The target is the phage head-tail joining protein from Sphingomonas.

Target sequence, whose residues take no prefix: MTVSAGELRHRIDIVRSAKTPTGRGGFTETVATIAGNVAAKVEGLTGTEAVKEKVLRGVRVYRLTIRWRPGILTSDRISYSGDPEPLNIRSAVDLDGRRRWLVIHADTEA

Starting antibody Fv, with heavy (H:) and light (L:) chains each numbered sequentially: VH: QVQLVQSGAEVKKPGSSVKVSCKVSGGSFSRNPINWVRQAPGQGLEWMGRILVIFGVINYAQKFQGRVTITADESTSTAYMELSSLRSEDTAVYYCARRDDFASSSIWGQGTMVTVSS VL: DIQMTQSPSSLSASVGDRVTITCQASQDIDIELNWYQHKPGKAPNLLISDASSLYTGVPSRFSGSGSGTHFTFTISSLQPEDIATYYCQHELYGETITFGQGTKLEIK

Folding the sequences together gives this model.
Amino acid sequence: MTVSAGELRHRIDIVRSAKTPTGRGGFTETVATIAGNVAAKVEGLTGTEAVKEKVLRGVRVYRLTIRWRPGILTSDRISYSGDPEPLNIRSAVDLDGRRRWLVIHADTEA
Amino acid sequence: QVQLVQSGAEVKKPGSSVKVSCKVSGGSFSRNPINWVRQAPGQGLEWMGRILVIFGVINYAQKFQGRVTITADESTSTAYMELSSLRSEDTAVYYCARRDDFASSSIWGQGTMVTVSS
Amino acid sequence: DIQMTQSPSSLSASVGDRVTITCQASQDIDIELNWYQHKPGKAPNLLISDASSLYTGVPSRFSGSGSGTHFTFTISSLQPEDIATYYCQHELYGETITFGQGTKLEIK
Repeated sequence: MTVSAGELRHRIDIVRSAKTPTGRGGFTETVATIAGNVAAKVEGLTGTEAVKEKVLRGVRVYRLTIRWRPGILTSDRISYSGDPEPLNIRSAVDLDGRRRWLVIHADTEA
Repeated sequence: QVQLVQSGAEVKKPGSSVKVSCKVSGGSFSRNPINWVRQAPGQGLEWMGRILVIFGVINYAQKFQGRVTITADESTSTAYMELSSLRSEDTAVYYCARRDDFASSSIWGQGTMVTVSS
Repeated sequence: DIQMTQSPSSLSASVGDRVTITCQASQDIDIELNWYQHKPGKAPNLLISDASSLYTGVPSRFSGSGSGTHFTFTISSLQPEDIATYYCQHELYGETITFGQGTKLEIK
């Protein structure tokens, strides 16, 4: 798979939630943007049997390609204007080991 | 098409507050950050802060920390910027802005003139 | 916060001239720099993103280049409608936005 900068035609925001114990048995949740206005290639996926099963349950699955960056966690979420729901990150992989492109798989399944 | 429509011009006294509204229509309200930028007469553009409504994330420029409050009402698709303890140098045109849904351009409100004078 | 310094602060040129504006960032920002055009009485208009990518509908006479800390904006053949103030702009990881001080362009 090859990627060019001209293919990054969407903008996304990547956020992280943290839960901090209150000391009373509960948690306080905070949300912060860890990467904002990130140029991305966004592709909807329907192809494999595993993706097909999610699609049949109404789960939308995406491959997002961004410029490589460290620190993206599978607990992070994405705001993408082409979908009404947050995208939940399932994986983030350095495409070719050269630290140029990061390929993220995410879906709408909570 | 996405449009941002702002509230009308205001004249304020020093020490008071102003709250400017920005209604988003024709596109998503919650999934793109809404930014506030001002321009004082003869000056450049100055970013004040932003809100990403879907996650409730708000950031403020350090210069305005403590004086600016950004909020949103999702039921009316309207963002608000309130600037308190107004001074004469806060006289400016205030804009809301965001990227479009496909990031092919930026979209700005028409601007709100706020004049601070005694 | 990252500081953005534009040069020159003002510029006068003739129709058909090549115009060049530079922007210096106080830290390495890779290619995360945008160029805006702002005409009096109108909202700012985004021309170039990520140092060199033209937005849809922007005339090809506009171009940008650079990475790291030094960036250049060029109008290859100045037109009368290009009278405006031009700003470079950077967004740091969704936390802050910084504009350069602007370059006022006039036709002589």

Every structure described here, and every rise, fall or lack of change in binding, is computed rather than measured.

## Candidate 1: H:P33F

With H:P33F, computed binding goes down sharply. The proline in CDR-H1 rests against target D13, whereas the phenylalanine variant cannot be placed reliably on the target. There is probably too little room for a large ring, and the starting design remains the template.

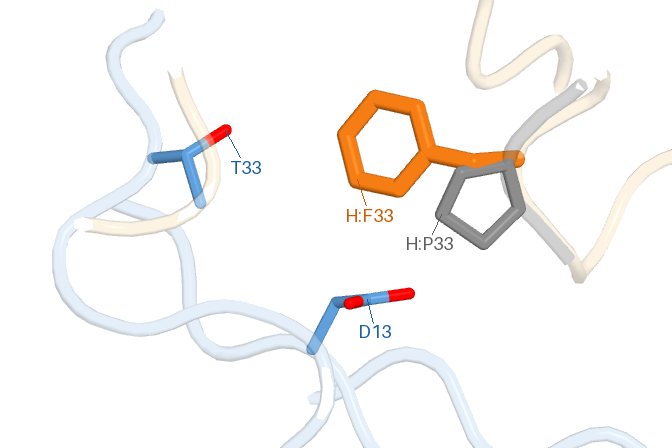
H:P33F beside target D13 and T33, with the old side chain gray, the new one orange and target residues blue. Throughout, dashed lines are the polar contacts of just the one model drawn; the text follows the consensus of the predictions, so the two can differ.

## Candidate 2: H:F102Y + L:E95K

Computed binding goes up with H:F102Y + L:E95K. Either ring at H:102 only grazes target R9 and H10. L:E95 has no stable contact, but the lysine lies against target T33 and hydrogen-bonds to its backbone, while L:Y93 gains a backbone hydrogen bond with target G36. This points to the lysine, although the pairing does not isolate it. Both mutations enter the template.

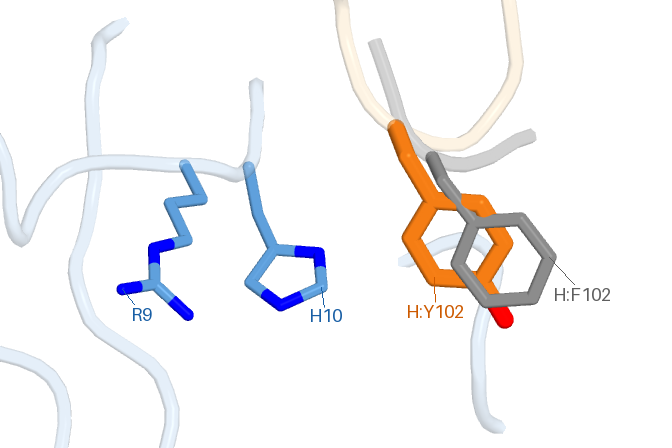
H:F102Y near target R9 and H10.

## Candidate 3: H:L52F + H:V57I

H:L52F + H:V57I sends computed binding down. The phenylalanine keeps the leucine's contacts with target D13 and S79, and the isoleucine reaches A32 as well as V31. However, H:R50 loses its salt bridge to D13, and H:R99 its hydrogen bond to the R11 backbone. Added bulk may displace these polar partners, and neither mutation is kept.

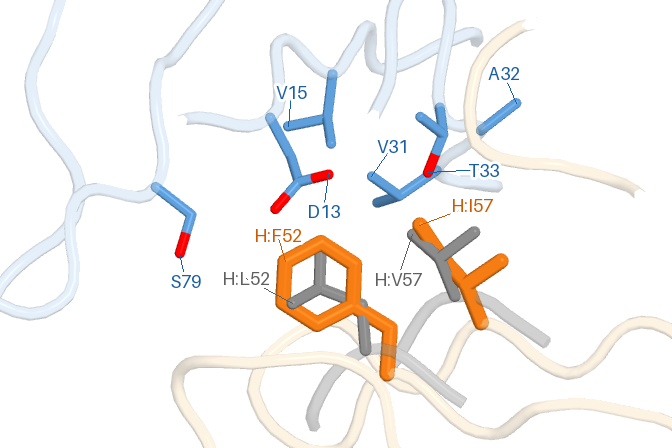
H:L52F + H:V57I among target D13, V15, V31, A32, T33 and S79.

## Candidate 4: H:A103L + L:Y93I

For H:A103L + L:Y93I, computed binding goes down. The alanine's contact with target R11 disappears with leucine, and L:93 trades its backbone bond with G36 for packing against target I34 and A35. The H:R50 salt bridge to D13 and the packing of L:K95 on T33 also go. The new hydrophobic contacts apparently do not repay these losses, and the template stands.

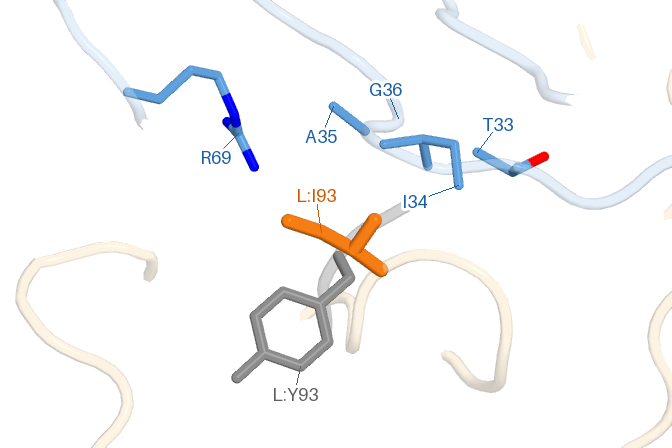
L:Y93I with target T33, I34, A35, G36 and R69.

## Candidate 5: H:F55Y

H:F55Y takes computed binding far down. The phenylalanine in CDR-H2 sits against target V15, R77, I78, S79 and P86, but with tyrosine no dependable complex emerges. One possibility is that the rigid ring holds the added hydroxyl where it cannot fit. The mutation is dropped.

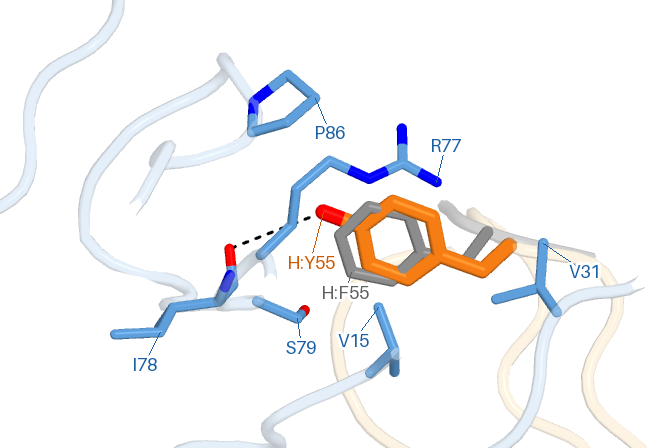
H:F55Y amid target V15, V31, R77, I78, S79 and P86.

## Candidate 6: H:R31Y + H:F55T

Computed binding goes down steeply with H:R31Y + H:F55T. In the template, which is retained, H:R31 hydrogen-bonds to the backbone of target Y80, S81 and D83, and H:F55 covers the neighboring patch. The variant's placement is uncertain, and the cost of removing the arginine cannot be separated from that of shrinking H:55.

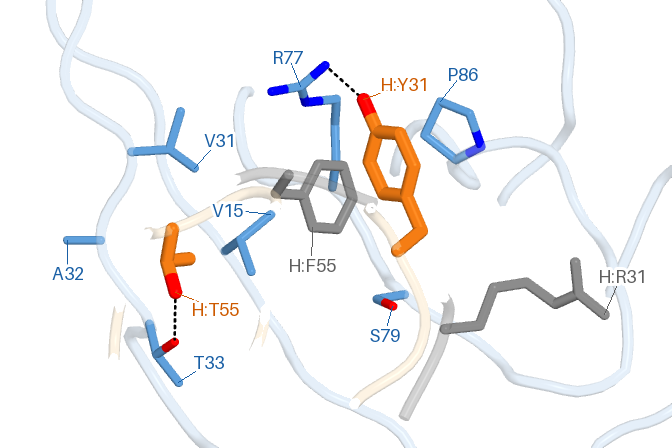
H:R31Y + H:F55T with target residues including V15, R77, S79 and P86.

## Candidate 7: H:Y102R

H:Y102R leaves computed binding about level. The tyrosine only brushes target R9 and H10, while the arginine brings its positive charge close to that of R9. H:D101 gains a backbone bond with target R11, and H:R99 loses its hydrogen bond to N37. These effects may cancel, and the template keeps tyrosine.

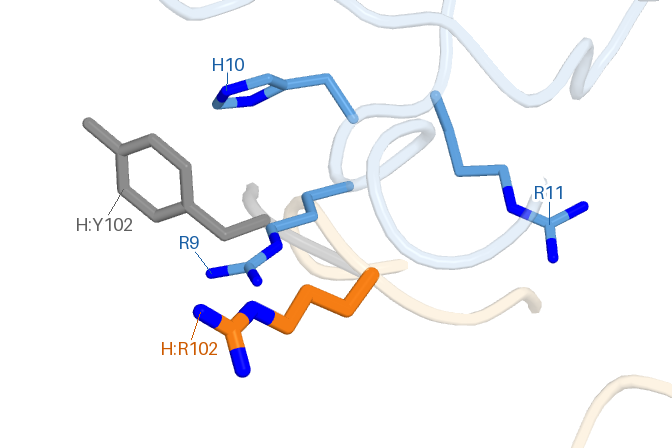
H:Y102R near target R9, H10 and R11.

## Candidate 8: H:N59D

With H:N59D, computed binding goes up. The asparagine hardly reaches target T33, whereas the aspartate forms a hydrogen bond with it. A carboxylate is a stronger acceptor than an amide of similar size, so it plausibly secures the contact without crowding. H:N59D joins the template.

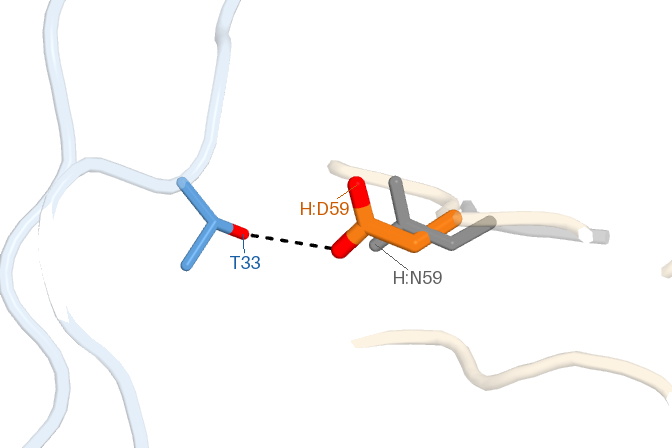
H:N59D beside target T33.

## Candidate 9: H:P33A + H:V57I

H:P33A + H:V57I drives computed binding down by a wide margin. Alanine keeps little of the proline's contact with target D13, while isoleucine adds V15 to the valine's contacts with V31 and A32. H:L52 leaves target S79, and H:D59 loses its bond to T33. Both candidates containing H:V57I lose a nearby polar contact, but neither tests it alone. The pair is discarded.

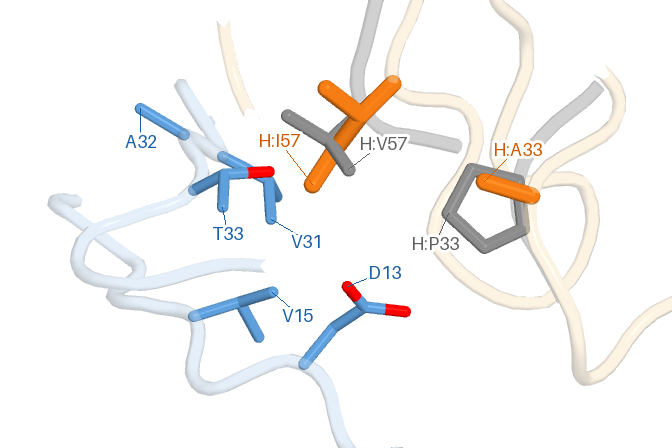
H:P33A + H:V57I with target D13, V15, V31, A32 and T33.

## Candidate 10: H:F55R

Computed binding goes up with H:F55R. The arginine gives up the ring's packing on target V15, R77 and I78, stays against S79 and P86, and hydrogen-bonds to S79 and the backbone of P84 and E85. Unlike tyrosine, it is flexible, which may let it steer its donors toward this acidic loop.

Elsewhere, H:R50 gains a hydrogen bond to target N37 and H:D101 to S81, while H:R31 loses its bonds to S79 and D83. The template now carries H:F55R.

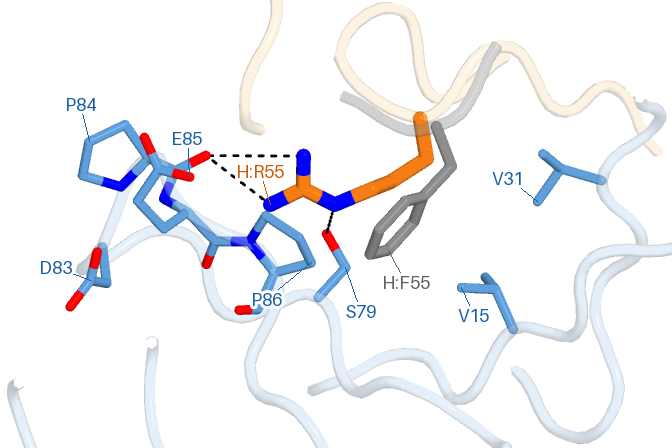
H:F55R with target residues including S79, D83, P84, E85 and P86.

## Candidate 11: H:P33F + H:S105L

Under H:P33F + H:S105L, computed binding goes far down. The proline now only skims target D13 and the serine has no lasting contact, yet the variant finds no convincing position. H:P33F alone was harmful earlier and could account for this, leaving the leucine's effect unknown. Neither is adopted.

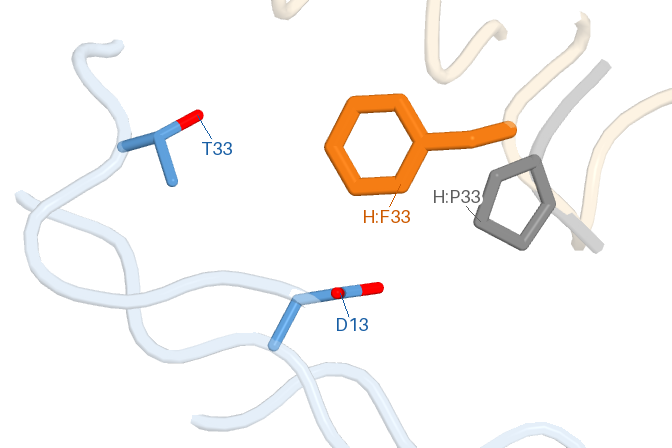
H:P33F near target D13 and T33.

## Candidate 12: L:K95Q

L:K95Q brings computed binding down sharply. The lysine lies along target T33 and bonds to its backbone, while glutamine yields no trustworthy complex. Glutamine can also donate hydrogen bonds, so the lysine's reach or charge probably matters. It stays in the template.

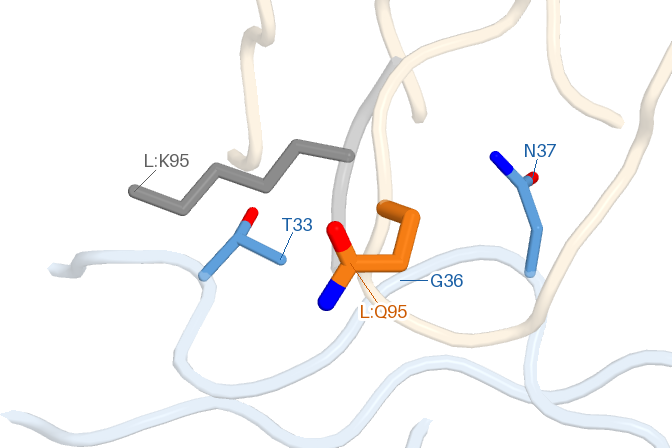
L:K95Q, laid onto the template's pose, near target T33, G36 and N37.

## Candidate 13: H:I34V

Computed binding goes down with H:I34V. Neither residue holds a contact with the target, so the contacts do not explain the loss. The isoleucine, which is retained, may support CDR-H1 from inside the domain.

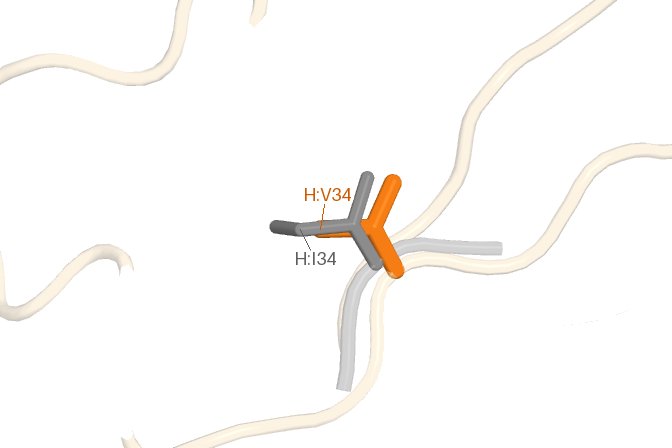
H:I34V, with no target residue close enough to be drawn.

## Candidate 14: H:A103T

H:A103T moves computed binding down. The alanine makes a backbone-to-backbone hydrogen bond with target R9, but threonine has no persistent contact, and L:Y93 comes away from target R69. As with leucine earlier, a larger side chain coincides with lost contact, suggesting that CDR-H3 fits best with a small residue here. Alanine stays.

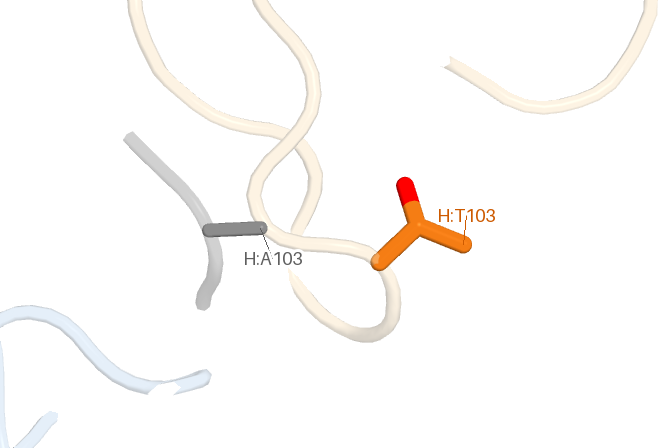
H:A103T, with the template laid onto the new pose and no target residue near enough to be drawn.

## Candidate 15: L:Y55H + L:K95E

With L:Y55H + L:K95E, computed binding goes down heavily. L:Y55 has no regular target partner, whereas L:K95 engages T33, and the variant cannot be positioned with confidence. Given the glutamine result, losing the lysine is the likelier cause, though histidine may contribute. The template is unchanged.

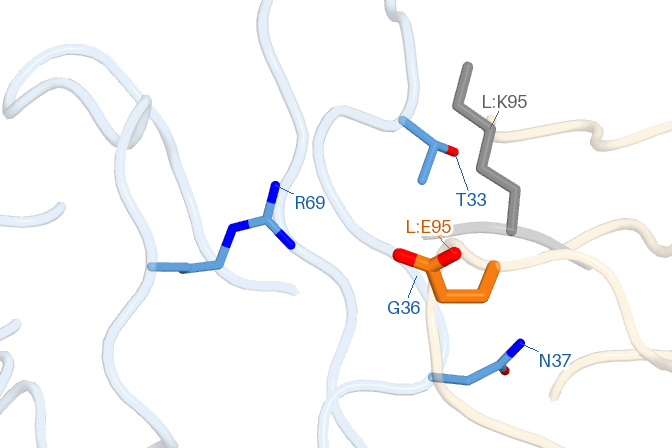
L:K95E, laid onto the template's pose, with target T33, G36, N37 and R69.

## Candidate 16: H:P33F + L:K95E

H:P33F + L:K95E pushes computed binding far down. It replaces both the proline near target D13 and the lysine on T33, leaving no reliable model of the new contacts. Each position is sensitive by itself, so either mutation could be responsible, and both are set aside.

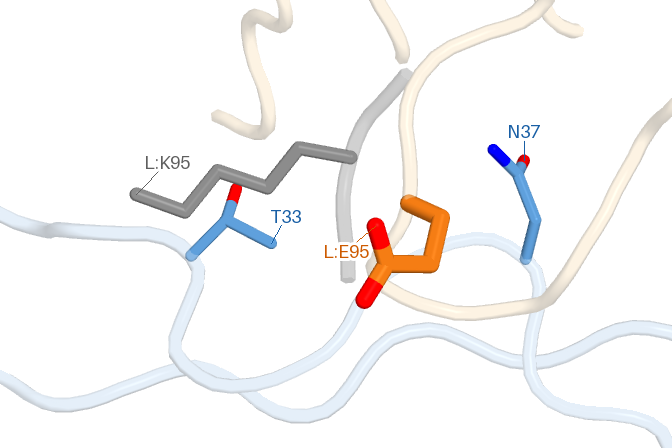
L:K95E, laid onto the template's pose, beside target T33 and N37.

## Candidate 17: H:D101E

Computed binding goes down with H:D101E. The aspartate pairs its backbone with that of target R11 and hydrogen-bonds to S81, whereas glutamate merely brushes H10 and S81. H:A103 gains packing on R11, but H:R50 loses its bond to N37. Since the charge is the same, the extra length is the probable cause, and aspartate is kept.

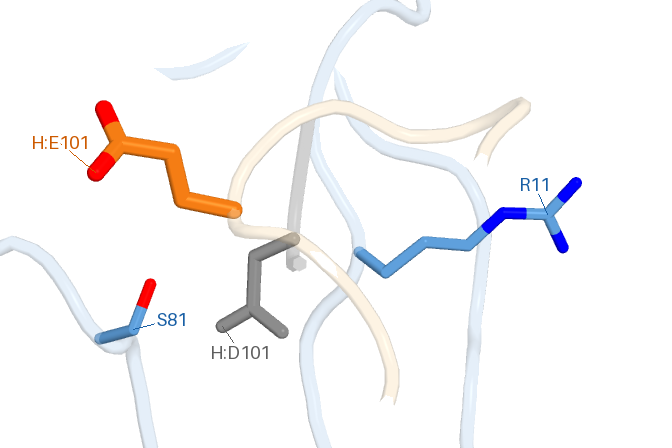
H:D101E with target R11 and S81.

## What the predictions favor

The best design carries H:F55R + H:N59D + H:F102Y + L:E95K. Its computed binding is far above that of the start, and its interface is predicted with confidence.

Final sequence: VH: QVQLVQSGAEVKKPGSSVKVSCKVSGGSFSRNPINWVRQAPGQGLEWMGRILVIRGVIDYAQKFQGRVTITADESTSTAYMELSSLRSEDTAVYYCARRDDYASSSIWGQGTMVTVSS VL: DIQMTQSPSSLSASVGDRVTITCQASQDIDIELNWYQHKPGKAPNLLISDASSLYTGVPSRFSGSGSGTHFTFTISSLQPEDIATYYCQHELYGKTITFGQGTKLEIK

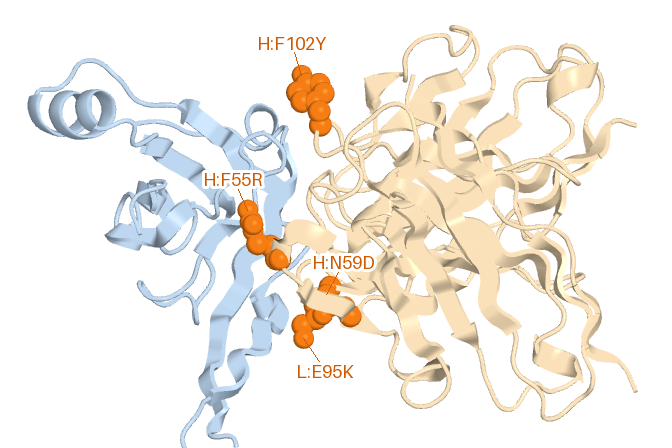
The whole final complex, with the target pale blue, the binder pale orange and the side chains that differ from the start as orange spheres.

The predictions favor well-placed hydrogen bonds, often to the target's backbone, over added hydrophobic bulk. Arginine at H:55 suits target S79 and the loop from P84 to P86, with H:R31 alongside. Target T33 is best served by aspartate at H:59 and lysine at L:95. In CDR-H3, a short aspartate at H:101 and a small alanine at H:103 preserve backbone pairing with target R11 and R9, while H:102 accepts tyrosine or arginine about equally.

Complementary charges complete the modelled interface, although no candidate tests them directly: H:R50 and H:R99 meet target D13, L:E32 and L:D50 meet R11, and L:D30 meets R67.

The predictions argue against phenylalanine at H:33, tyrosine at H:55, shortening H:I34, enlarging H:D101 or H:A103, and replacing L:K95 with glutamine or glutamate. Extra bulk at H:52 and H:57 also looks unfavorable, though that evidence comes only from paired mutations.